The target was a DUF4258 domain-containing protein from Chloroflexota.

Target sequence: MDIASILDLFKRAVRGRQLKISLHALEEALVEHITRPEIETAMLNAQLLEDYPDWWLGPSCLLYGQTEAGRDLHIVAFYSGLPVTIITVYEPYPPKWVTPTLRGGYRQ

Starting minibinder: NSKKLDELIYHQAPLVYAEDQVEEFEGDEELEYLFEEMRSLVNEMDRLVDEGDDDNDEEFEFLRRRALRYFRAIMRAYQRRKRAQ

Everything said here about structures and binding comes from computational prediction, not measurement.

The first mutant carried I9->V, in helix 1 of the binder, where isoleucine rested against the target's R103. Versus the template (the best design so far, here the starting one), it was probably the weaker binder. Valine only grazed the target's W55 and V76, the binder shifted, and its D57 lost a salt bridge to target R107. The shorter side chain may have left too much space unfilled.

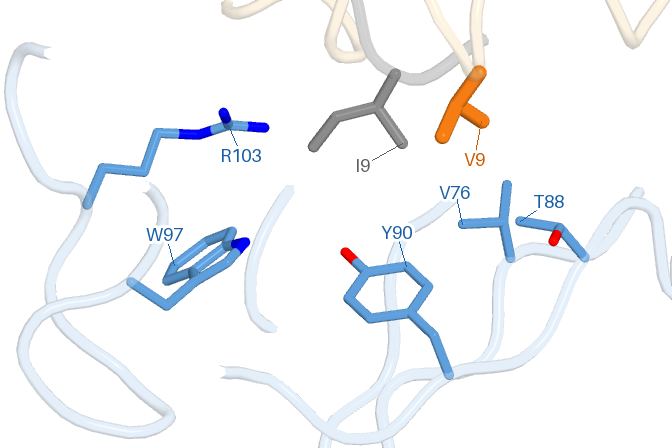
I9->V near target V76, Y90 and R103, with the old side chain in gray, the new one in orange and target residues in blue. The close-ups each come from a single predicted structure, whose polar contacts are dashed; the discussion ignores those that don't recur across predictions.

Y10->W/Q12->M/A13->R edited three interface positions in helix 1. Y10 had touched the target's Y52 and V76, Q12 its H24, and A13 its W55, F78 and I87. The trio produced far looser predicted binding, with no reliable placement on the target. A long, charged arginine seemed a poor match for alanine's snug hydrophobic site, though any of the edits could have contributed.

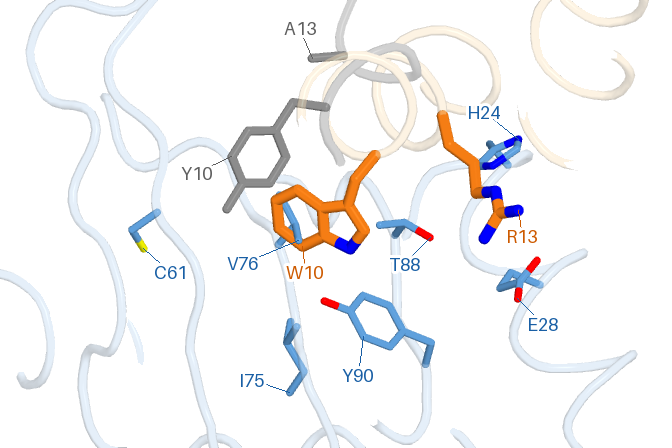
Y10->W and A13->R laid onto the template's pose, near target H24, V76, T88 and Y90.

D6->E/L8->W/N56->Y changed two helix 1 residues with no steady target contact and a loop residue that brushed target R107. Under these edits, the modelled interface became much weaker, and the binder's position was uncertain. The old contacts did not explain this.

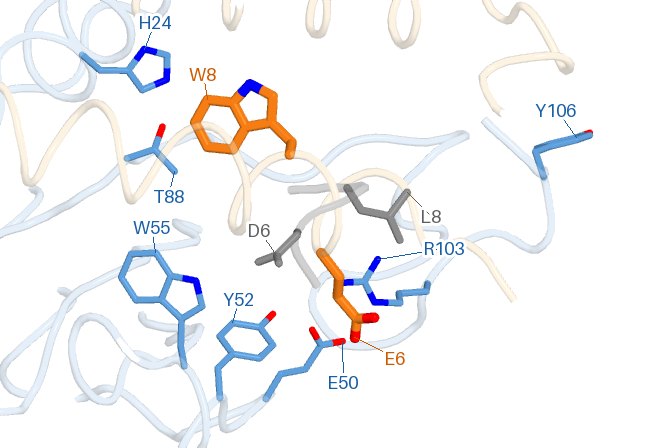
L8->W and D6->E near target H24, E50, Y52 and R103.

In Y10->L/V16->W/D54->Q, the binder's Y10 had lain against target Y52 and V76, V16 against target S22, F78 and I87, and loop residue D54 had no steady partner. This mutant was expected to bind much more weakly than the template, and it yielded no trustworthy complex. Tryptophan may have been too bulky for valine's place, although the other edits were not tested separately.

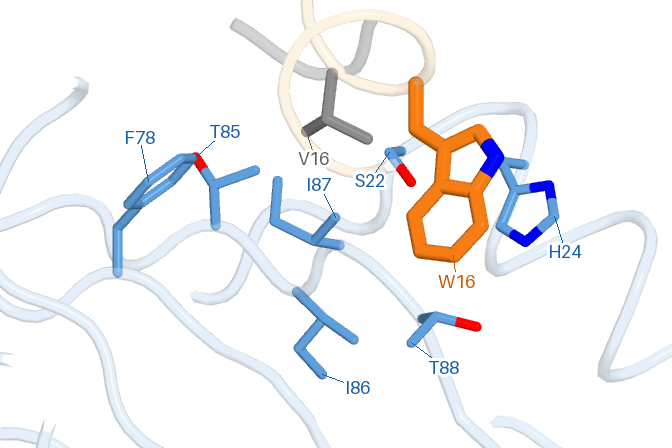
V16->W near target S22, F78 and I87.

D53->E lengthened a binder loop residue that made no steady target contact. The predicted verdict was unfavorable. Glutamate found no partner either, but the binder shifted, bringing its F35 onto target L23 and breaking its D57 salt bridge to target R107. Any effect was presumably indirect.

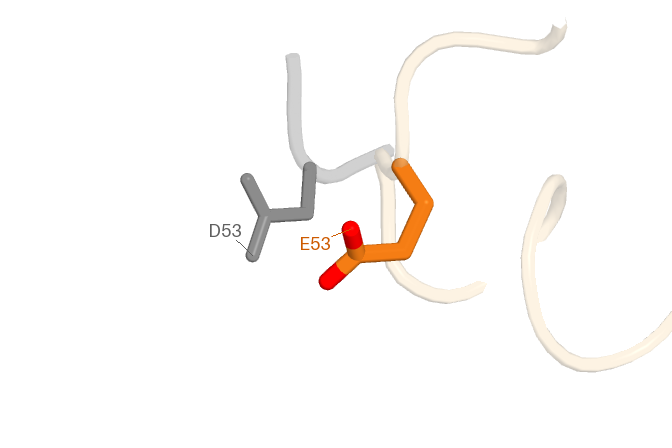
D53->E with the old binder laid onto the new pose, and no target residue close enough to draw.

L8->M/E23->V/F71->D followed. L8 had no steady contact, E23 in helix 1 formed a salt bridge with target K20, and F71 in helix 3 covered target W56 and L57. The combination likely disfavored complex formation strongly, leaving no dependable pose. Losing a charge pair and putting a carboxylate against a hydrophobic patch could both have been costly.

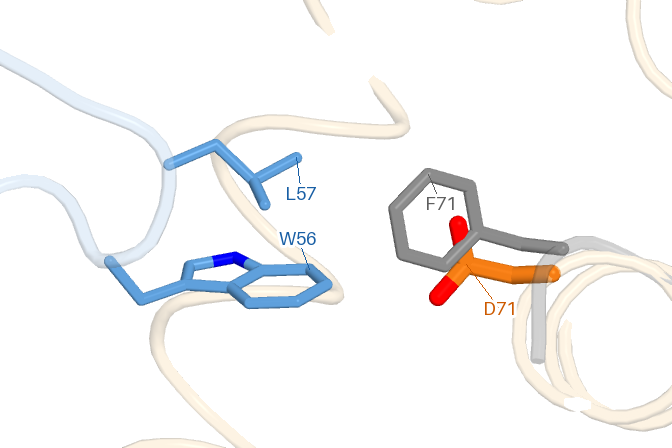
F71->D laid onto the template's pose, beside target W56 and L57.

L5->T/D6->L/A13->W altered two helix 1 residues without steady contacts, plus the alanine nestled against target W55, F78 and I87. Versus the template, this was probably a far weaker binder, and it could not be placed with confidence. Position 13 may have lacked room for a large side chain, whether charged or aromatic, but again it was not edited alone.

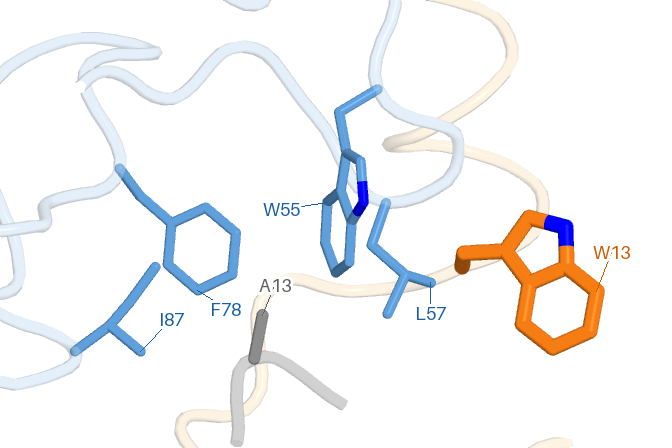
A13->W laid onto the template's pose, near target W55, L57, F78 and I87.

R39->K swapped one positive residue for another in helix 2, where arginine lay on target L23 and formed a salt bridge with target E27. The edit produced much looser predicted binding and no convincing pose. Charge alone was evidently not enough. Lysine may have lacked the reach and the flat guanidinium group needed to serve both partners.

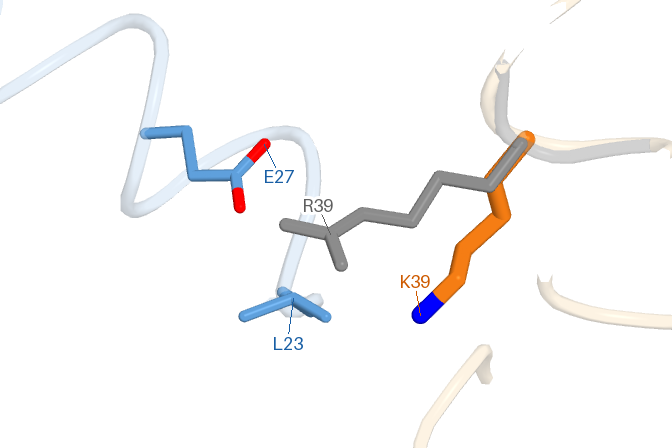
R39->K laid onto the template's pose, beside target L23 and E27.

I9->W/D20->Y/F71->W placed large aromatics at three binder positions. I9 had touched target R103, D20 had paired with target K20, and F71 had covered target W56 and L57. Under these edits, the computed interface became far weaker, with no settled arrangement. The lost acid or crowding by either tryptophan might have been responsible.

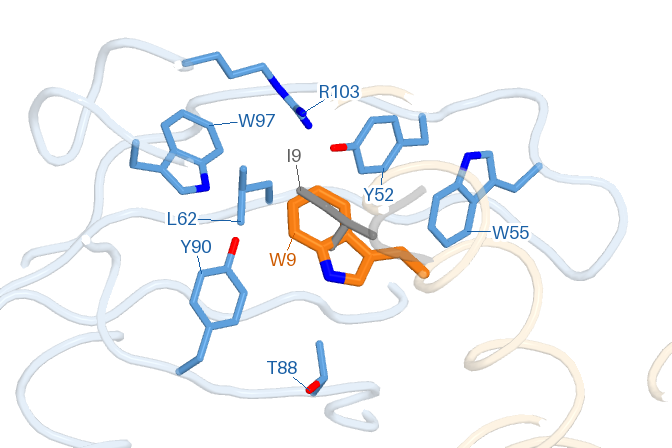
I9->W near target Y52, W55, Y90 and R103.

N1->S/Q12->L/P14->M changed the binder's first residue, which had no steady contact, and two in helix 1: Q12 against target H24, and P14 against target W55 and L57. This mutant was expected to bind more tightly, and it became the template. L12 touched the target's H24 and T88, M14 its L57, and S1 just reached its K96 and R107. As the binder shifted, S2 hydrogen-bonded to target R103, L5 met target K96 and Y10 met target W55, while Y17 and E19 lost some packing. Leucine's nonpolar surface and the removal of a helix-straining proline were both plausible contributors.

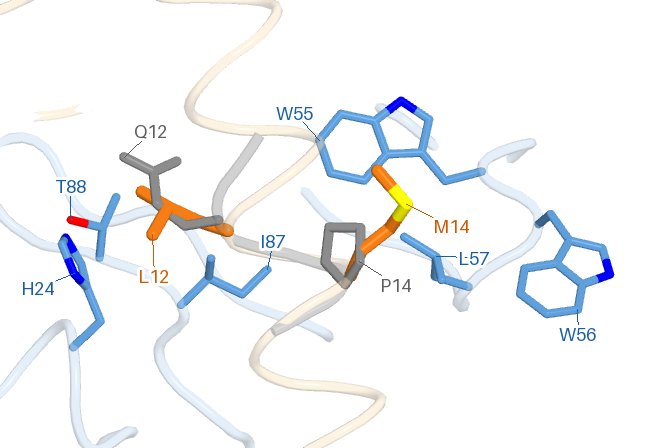
Q12->L and P14->M near target H24, W55, L57 and T88.

E19->Y replaced a helix 1 glutamate that now only skimmed target S22 and L23. The predicted verdict was unfavorable. Tyrosine made no steady contact, and the binder lost both A13's contact with target F78 and E23's salt bridge to target K20. The ring may have suited this partly polar edge less well than the flexible acid.

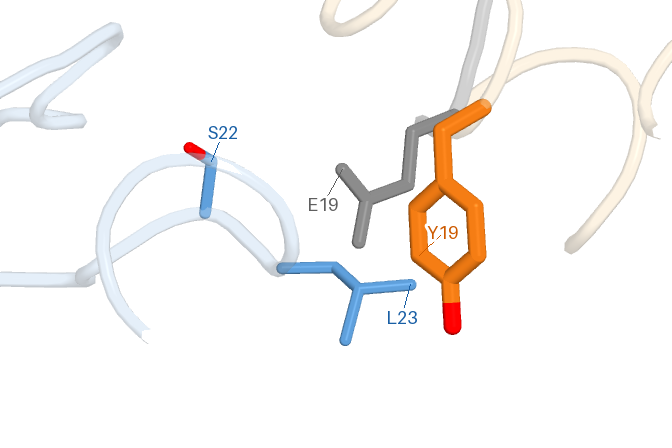
E19->Y beside target S22 and L23.

In Y17->L/E23->K/D54->R, the binder's Y17 had rested on target L57, E23 had paired with target K20, and D54 had no steady partner. These edits likely disfavored complex formation. Leucine hardly reached L57, and neither new positive residue engaged the target. The binder's I9 gained target W55, but its L5 lost target K96. Turning a salt bridge into a pair of like charges was one plausible cause, and the shorter reach at 17 another.

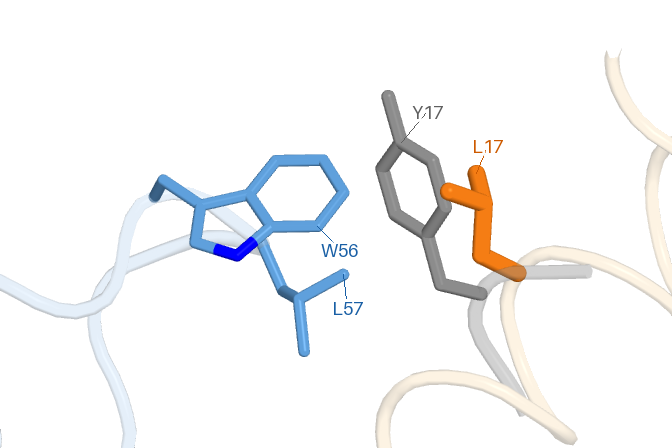
Y17->L near target W56 and L57.

V16->A/Y17->R/A73->E changed the valine against target S22, F78 and I87, the tyrosine on target L57, and a helix 3 alanine with no steady contact. Versus the template, it was probably the stronger binder, and it took over that role. R17 lay along target L57 and F78 and hydrogen-bonded to L57's backbone. A16 touched the target only lightly, and E73 had no steady partner. The binder's E19 also settled back onto target S22 and L23. Arginine's long stem and polar tip seemed to suit this site, perhaps with alanine making room, though no edit could be credited alone.

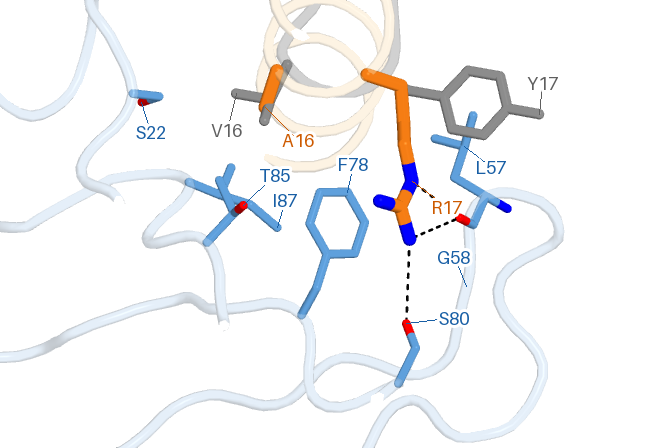
Y17->R and V16->A near target S22, L57, F78 and I87.

E19->K/F35->Y/V49->I spanned helices 1 and 2. E19 had touched target S22 and L23, hydrogen-bonding to the latter's backbone, F35 had also touched L23, and V49 had lain against target K96 with a backbone hydrogen bond. The set produced far looser predicted binding and no reliable pose. Lysine could not accept a hydrogen bond as glutamate could, which may have mattered, as might the added bulk at 35 and 49.

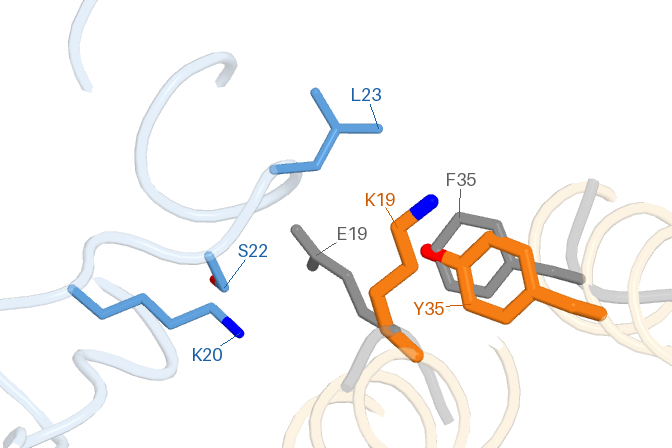
E19->K and F35->Y near target K20, S22 and L23.

A13->N/R17->A/E19->K edited helix 1, where A13 met target W55, F78 and I87, R17 held target L57 and F78, and E19 engaged target S22 and L23. Under these edits, the modelled interface became much weaker, and the binder's placement was unresolved. Putting a polar amide in a hydrophobic site and giving up two backbone-binding side chains could each have hurt.

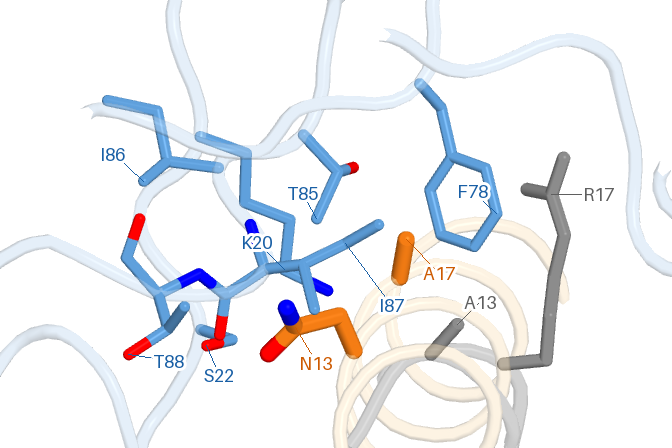
R17->A and A13->N laid onto the template's pose, near target S22, F78 and I87.

I9->F changed a helix 1 residue that by now touched target V76. This mutant was expected to bind more tightly, and it became the template. Phenylalanine contacted the target's Y52, W55, V76 and Y90. Binder L5 moved from target K96 to W97, while Y10 lost target L57, V49 lost its hydrogen bond, and D6 came near the like-charged target E50. The ring apparently filled an aromatic pocket better than isoleucine or valine. Tryptophan may have been too large, but it had been tried only alongside other edits on an earlier template.

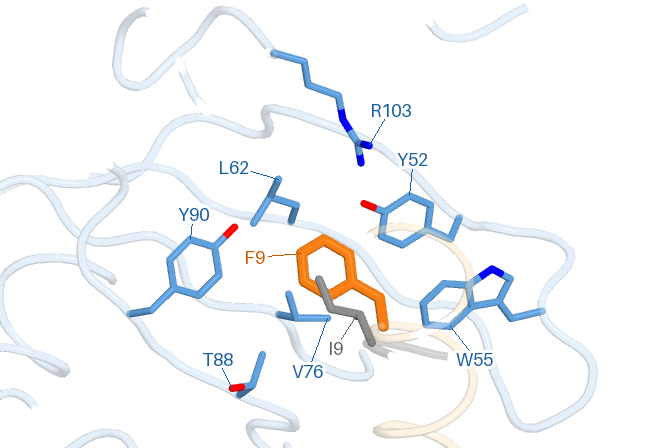
I9->F among target Y52, W55, V76 and Y90.

E19->Q/D20->S/E23->Q neutralized three helix 1 acids. E19 had engaged target S22 and L23, while D20 and E23 both formed salt bridges with target K20. The predicted verdict was strongly unfavorable. Q19 kept glutamate's contacts, including the backbone hydrogen bond, but S20 and Q23 made no steady ones, and binder R17 slipped off target F78. Losing both bridges to K20 was the likeliest explanation.

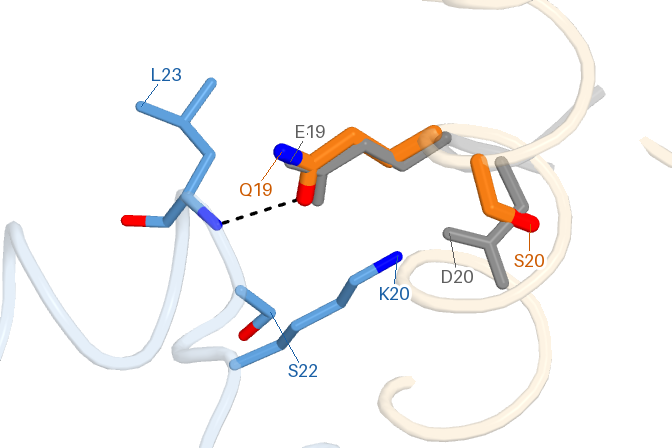
E19->Q and D20->S beside target K20, S22 and L23.

The best design overall carried N1->S/I9->F/Q12->L/P14->M/V16->A/Y17->R/A73->E. It had a confidently modelled interface and was predicted to bind far better than the starting design.

Final minibinder: SSKKLDELFYHLAMLARAEDQVEEFEGDEELEYLFEEMRSLVNEMDRLVDEGDDDNDEEFEFLRRRALRYFREIMRAYQRRKRAQ

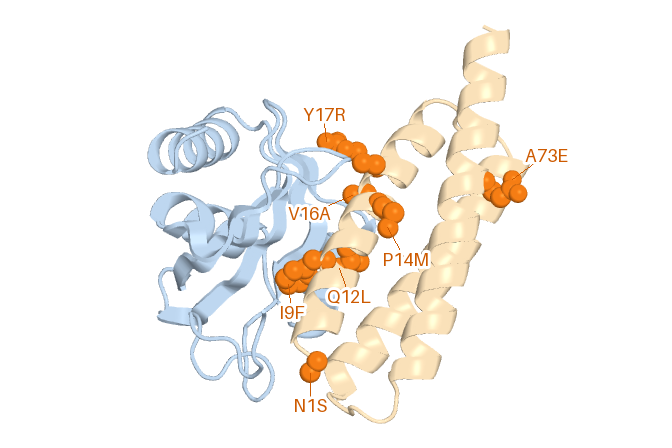
The whole final complex, with the target in pale blue, the binder in pale orange and side chains that differ from the start as orange spheres.

The predictions favored a binder whose first helix carried most of the interface. It needed a phenylalanine at 9 for the target's Y52, W55, V76 and Y90, and kept a small alanine at 13 against the target's W55 and F78. Nonpolar L12 and M14 were favored as part of one set of edits, and small A16 with long, backbone-binding R17 as part of another. Around this core, the favored binder kept acids at 20 and 23 for target K20, a hydrogen-bond acceptor at 19 for the backbone of target L23, arginine at 39 for target L23 and E27, and phenylalanine at 71 over target W56 and L57.

The clearest things to avoid, each tested alone, were valine at 9, tyrosine at 19, lysine at 39 and glutamate at 53. On the less direct evidence of combined edits, the predictions also disfavored bulky or polar residues at 13, tryptophan at 16, an acid at 71, and removing or reversing the charges facing the target's K20.